Biochemist: The target is a bacterial DUF1569 domain-containing protein: MGDLHHLHHAPRPLRLRTFAEVLRELEHLDAARDTFVTPGWDVPHTLDHCARSITHSLHGFPVLKPAMFRATIGPVVFRIYDAMGRMRHDLSQEIPGDPIAPAAQTWEQAVTAMRERIHAFDRWTGPLQPHFAYGRLTKAQYERAHSMHVANHLAMWHYAT

The starting minibinder is: QIFPGLIKFLRSLRRELKRERRRLRRRRAESGEEGGIDEALEIIDEALAEFAGLDDDDDDDDDDDEHEDADEAQENDREFQRAADEFYALVFGQ

The predicted pose of the binder on its target:
């Protein structure tokens, strides 16, 4: 009975650093959709959460951590994750001020929305908004942050065979 | 307090990354991923010096004869996850 825990705690070795890599992973997920086991949020809710984070980088996060945090602690944490190529944080956290998604989207709707938000980010030429914790990020840093955020959630998903 | 939680998290992460680096070095012919770990360790050391002072613990032995079996690796990962969860609860308000 004690051995069951180690099977549930090993995330996949998933590293995503670019939106191109994210889009390829979404294609793999779509191809294998009936075989995934998702602890916590299901696929549509997880993708909606990630897509909302992308939108907020363009238009503003509703609630920000204090400015001192965003100028000191947050940037240090981001620099560490960026060097590692992955994030390590609690997957149950909602975006501050942006609670759980409304009624479930279909799988197809969630994947399509995610692609659309990535495309909108890629085409964006205006100013970017500060991340609620990491503070100001360049467009290249934000792409890596969003990609690592997606990977952090998807790495906990496992194929059921 | 946020700073003690950050310091505890950074120390736990430093220990975990050093263990990962040792595992990669034992596979030396195929290791190409150490650059990101070394950079992260430098950032962690800088942050600890800034927030916790120059109290670096030099007792972390790079003993290549130590083997981490699967149960020890899983327990070490759980300990890291607890420290990370405590830090993120302080920071993100769970």

Structural biologist: All structures and outcomes here are computed predictions, not measurements.

Biochemist: I'm tempted to drop the binder variant with Leu6Phe and Phe80Tyr. Would that mean missing a better predicted binder?

Structural biologist: Yes, it's predicted to bind better, and becomes the incumbent. In helix 1, Phe6 keeps leucine's contact with target Ile73 and adds Val76, plausibly covering more hydrophobic surface. Position 80, in helix 3, rests against target Arg88 either way. Neither change can take sole credit.

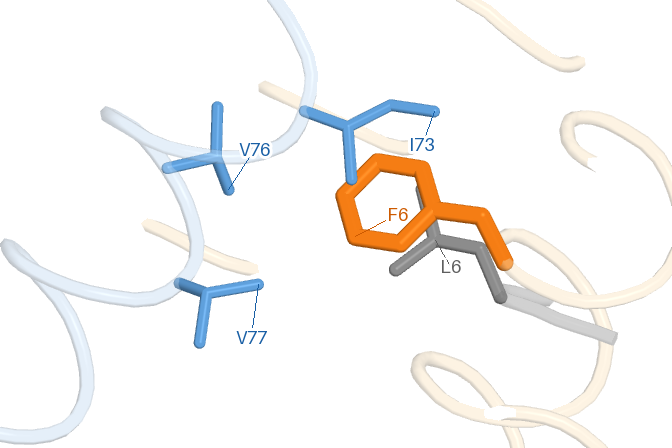
Leu6Phe beside target Ile73, Val76 and Val77, with the old side chain gray, the new one orange and the target blue. Here and below, any dashes link polar atoms that lie close in one sampled model; some don't hold up in repeat predictions, and the text doesn't count them.

Biochemist: Say whether Glu16Leu, Glu33Asp and Ala40Gly raise computed binding.

Structural biologist: They don't; they lower predicted binding, and the pose differs. Leu16 forfeits a salt bridge to target Arg88, while Asp33 preserves one to Arg15. In helix 2, glycine removes the methyl group that meets target Met84 and may loosen the helix.

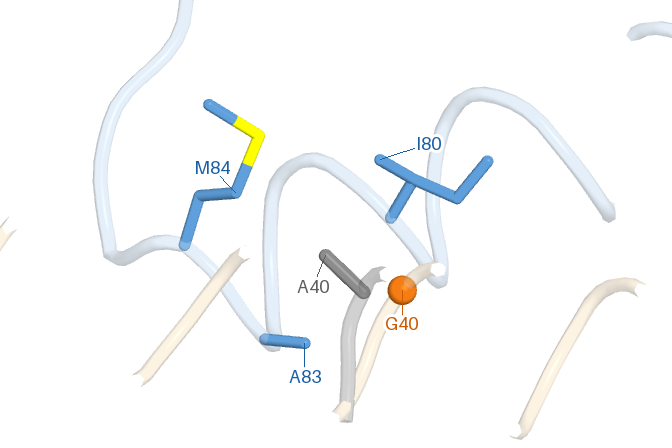
Ala40Gly near target Ile80, Ala83 and Met84.

Biochemist: Is the interaction likely to be reinforced by Ile44Gln and Leu90Met?

Structural biologist: No, likely badly undermined, with no reliable pose predicted. The incumbent's Ile44 sits against target Ile80, whereas its Leu90 only grazes Lys65. I suspect polar glutamine suits that hydrophobic spot poorly.

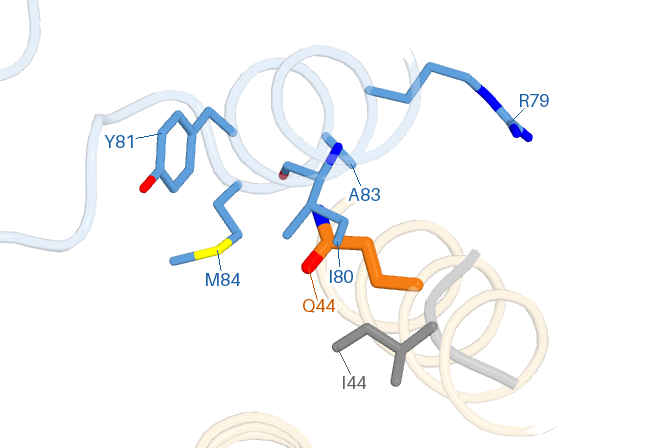
Ile44Gln near target Arg79, Ile80 and Met84, with the variant laid onto the earlier pose.

Biochemist: Relative to the incumbent, would Leu17Phe and Ile43Asp raise or lower predicted binding?

Structural biologist: Lower it sharply, most likely. Phe17 still meets target Met84, but Asp43 loses isoleucine's contact with target Ile80, staying against Arg79 without a salt bridge. A charge probably replaces that hydrophobic cover badly. Binder Ile2 also lets go of target Phe69 and Ile73.

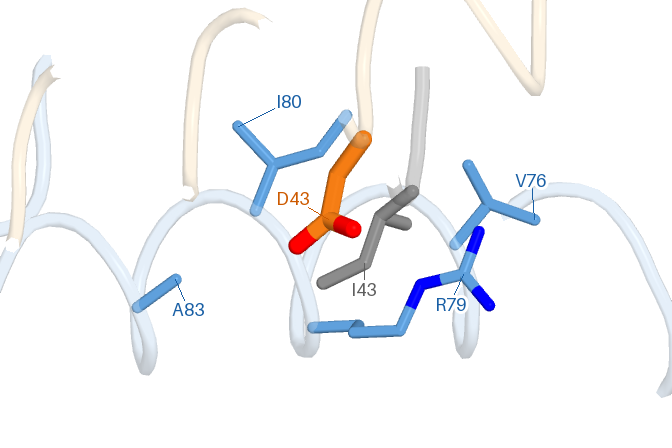
Ile43Asp near target Val76, Arg79 and Ile80.

Biochemist: Are Phe6Trp, Ala40Ser and Phe92Tyr neutral for modelled binding?

Structural biologist: No, they're predicted to be strongly detrimental. Trp6 adds target Val77, and Ser40 hydrogen-bonds to the backbone of target Ile80 and Met84. Tyr92, in helix 3, keeps target Gln93 and Phe132 but loses Leu91. The contacts don't readily explain so large a fall.

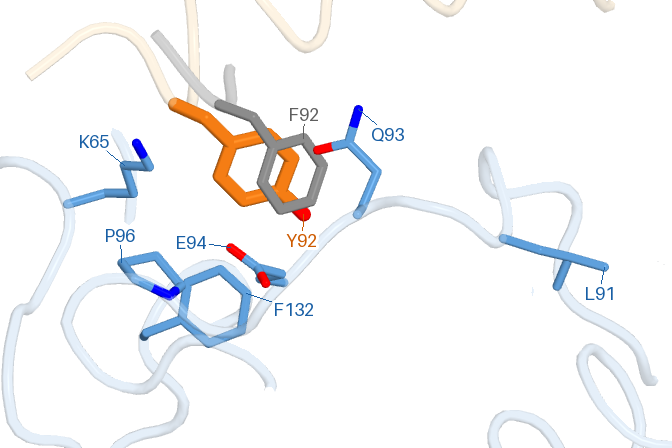
Phe92Tyr near target Leu91, Gln93 and Phe132.

Biochemist: Is the Phe3Trp and Glu39Ala variant expected to lose affinity?

Structural biologist: No, it gains predicted affinity and becomes the incumbent. Trp3 meets target Met68 and Ile73 just as phenylalanine does, while Ala39 largely withdraws from target Ala83. A broader ring, or less charge beside a nonpolar surface, could be responsible.

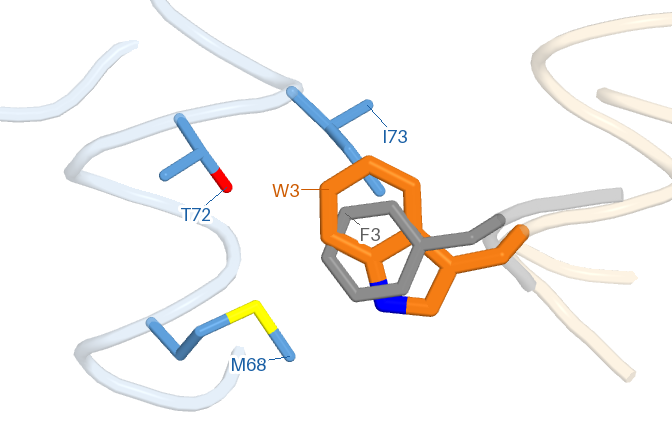
Phe3Trp beside target Met68, Thr72 and Ile73.

Biochemist: Would dropping Phe6His with Leu13Lys mean missing a better predicted binder?

Structural biologist: No, drop it; modelled binding declines steeply and the pose moves. His6 keeps target Ile73 but loses Val76, and Lys13 gives up leucine's faint touch on target Ile80. Both make helix 1 more polar, probably a poor match for this hydrophobic surface.

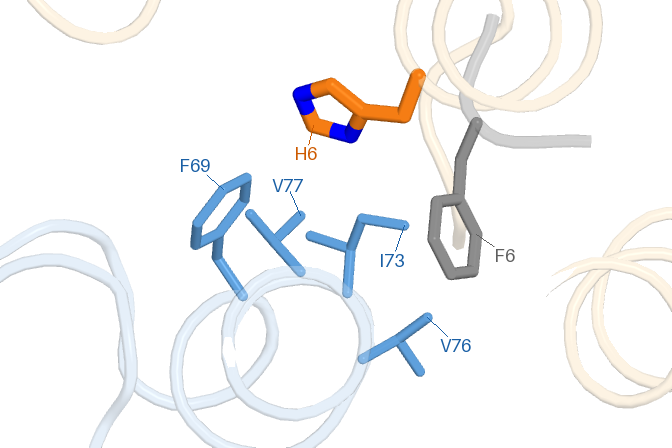
Phe6His near target Ile73, Val76 and Val77.

Biochemist: Say whether Gly36Arg, Gln74Val and Tyr88Asp raise modelled binding.

Structural biologist: They do in the prediction, making this the incumbent. Binder Asp88 gives up tyrosine's hydrogen bond to target Tyr81, but forms a salt bridge with target Arg88 and hydrogen bonds to His89 and the Asp90 backbone. That polar loop plausibly welcomes a carboxylate. Arg36 leans on target Met84, though near the like-charged Arg15, and position 74 stays out of contact. Binder Phe6 and Phe9 also gain target Val77 and Tyr81, respectively, so the credit can't be assigned.

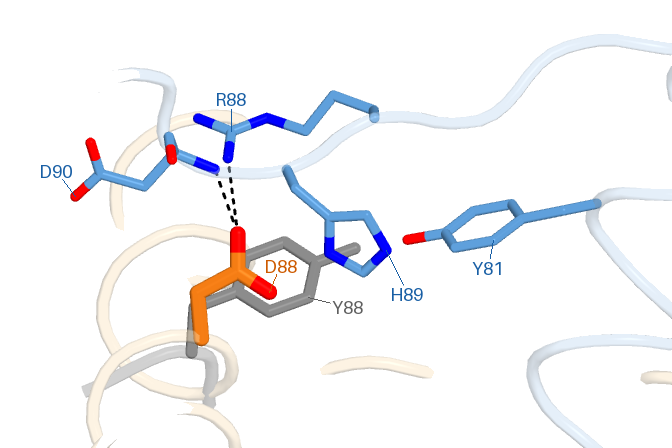
Tyr88Asp among target Tyr81, Arg88, His89 and Asp90.

Biochemist: Are Leu54Asp and Ala70Glu likely to reinforce the interaction?

Structural biologist: No, it's likely left as is, and the incumbent stays. Neither position 54, in a loop, nor 70, in helix 3, holds a steady target contact before or after.

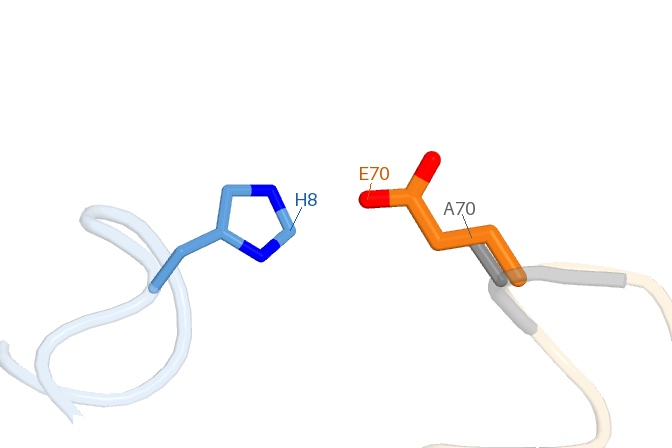
Ala70Glu, shown with target His8.

Biochemist: Would Phe9Leu and Glu46Val raise or lower computed binding?

Structural biologist: Lower it greatly, most likely. Leu9 only brushes target Tyr81, which phenylalanine lies against, perhaps because the ring's reach is missing. Val46 cannot keep glutamate's salt bridge to target Arg79, and binder Glu20 loses its bridge to Arg86.

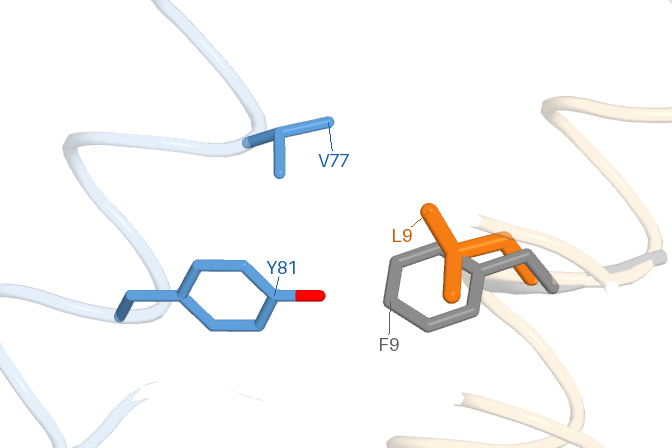
Phe9Leu near target Val77 and Tyr81.

Biochemist: Is combining Glu20Ser, Ala40Leu and Phe92Tyr neutral?

Structural biologist: No, the computed effect is severely detrimental. Ser20 loses the salt bridge to target Arg86, and Tyr92 loses contact with His89. Leu40 extends from target Met84 to Ile80 and Ala83, but its bulk may wedge helix 1 away, since binder Phe6, Phe9 and Leu17 all shed contacts.

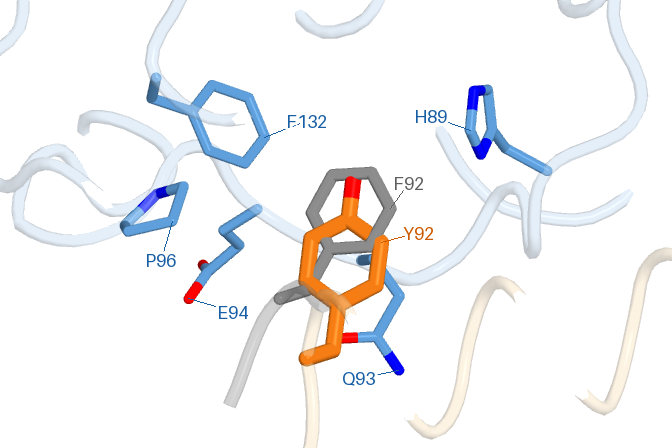
Phe92Tyr near target His89, Gln93 and Phe132.

Biochemist: Is the Phe9Lys and Gln94His variant expected to lose affinity?

Structural biologist: Yes, predicted affinity is lost. The terminal His94 gains a hydrogen bond to target Gln93, but Lys9 abandons target Tyr81. As with leucine, the missing aromatic ring is a plausible cause.

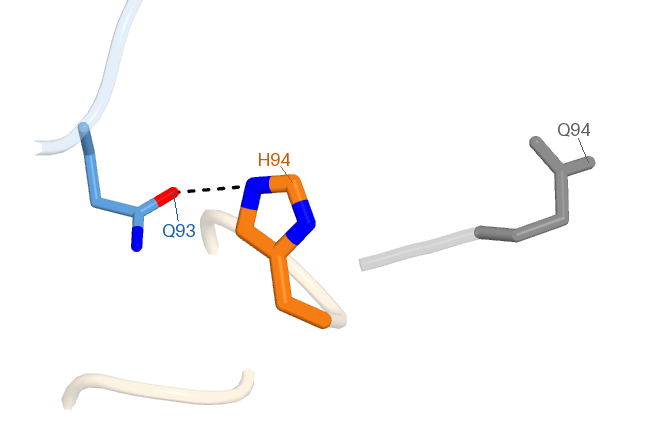
Gln94His beside target Gln93, with the old binder laid onto the new pose.

Biochemist: I'm tempted to drop Glu33Tyr, Gln81Asp and Val91Met. Would I miss a better predicted binder?

Structural biologist: No, binding is expected to decline. Tyr33 trades salt bridges to target Arg15 and Arg86 for contact with Met84. Asp81 swaps hydrogen bonds to target Arg88 for a salt bridge. Met91 leaves target Lys65 and Phe69 for His89, Phe132 and Ala133, possibly unseating the end of helix 3.

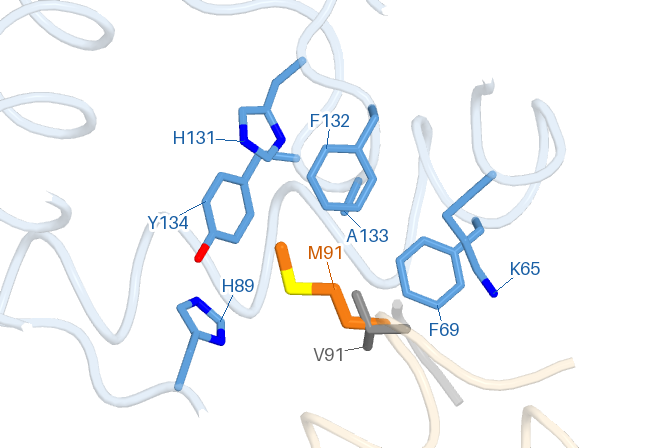
Val91Met among target Lys65, Phe69, His89 and Phe132.

Biochemist: Say whether Glu33Met and Ile43Met raise computed binding.

Structural biologist: They don't; predicted binding is flat, so the incumbent stands. Met43 keeps target Arg79 and Ile80 and adds Ala83, apparently preserving the hydrophobic cover. The salt bridges from binder positions 33 and 46 disappear, so they may be dispensable, or offset by binder Arg36's new contacts.

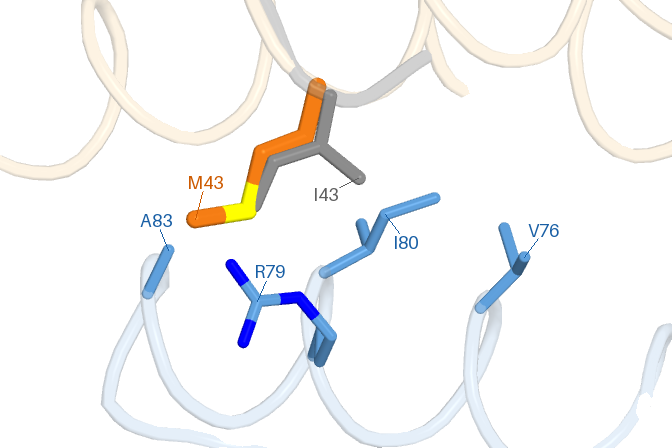
Ile43Met beside target Arg79, Ile80 and Ala83.

Biochemist: Is the interaction likely to be reinforced by Phe6Met, Phe51Arg and Tyr80Leu?

Structural biologist: No, likely much weakened, with a displaced pose. Met6 keeps target Ile73 and Val76 but loses Val77, perhaps fitting less snugly than the ring. Arg51 loses a glancing contact with target Val76, while position 80 skims target Arg88 either way.

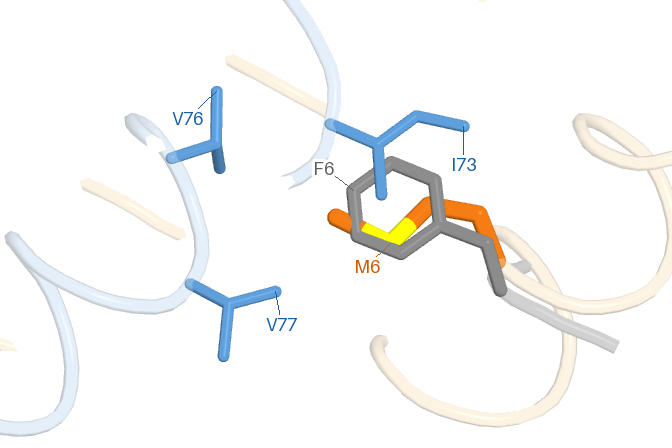
Phe6Met near target Ile73, Val76 and Val77.

Biochemist: Which design is best overall?

Structural biologist: The one carrying Phe3Trp, Leu6Phe, Gly36Arg, Glu39Ala, Gln74Val, Phe80Tyr and Tyr88Asp, confidently modelled and predicted to bind far better than the start: QIWPGFIKFLRSLRRELKRERRRLRRRRAESGEEGRIDAALEIIDEALAEFAGLDDDDDDDDDDDEHEDADEAVENDREYQRAADEFDALVFGQ

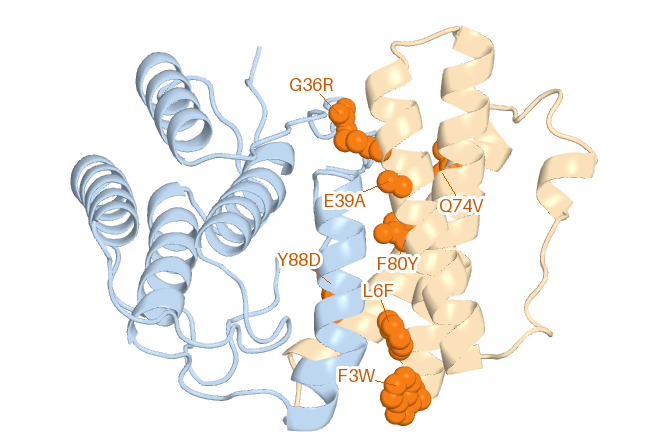
The final complex, with the target pale blue, the binder pale orange and side chains that differ from the start as orange spheres.

Biochemist: What does this target want from a binder?

Structural biologist: The predictions favor hydrophobic cover along the target's helical surface from Phe69 to Met84. On the binder, that means aromatic Trp3, Phe6 and Phe9, supported by Ile2, Leu13, Leu17 and Phe87, with Ala40, Ile44 and isoleucine or methionine at 43. For the target's loops, they favor acidic Glu20 opposite Arg86, Asp88 opposite Arg88 and His89, Val91 by Lys65, and Phe92 against Phe132.

They disfavor polar residues at binder positions 6, 9, 13, 43 and 44, tyrosine at 92, and the other replacements tried for Phe6 and Ala40, even those that add contacts. Because every variant combines changes, each single-position preference remains an inference.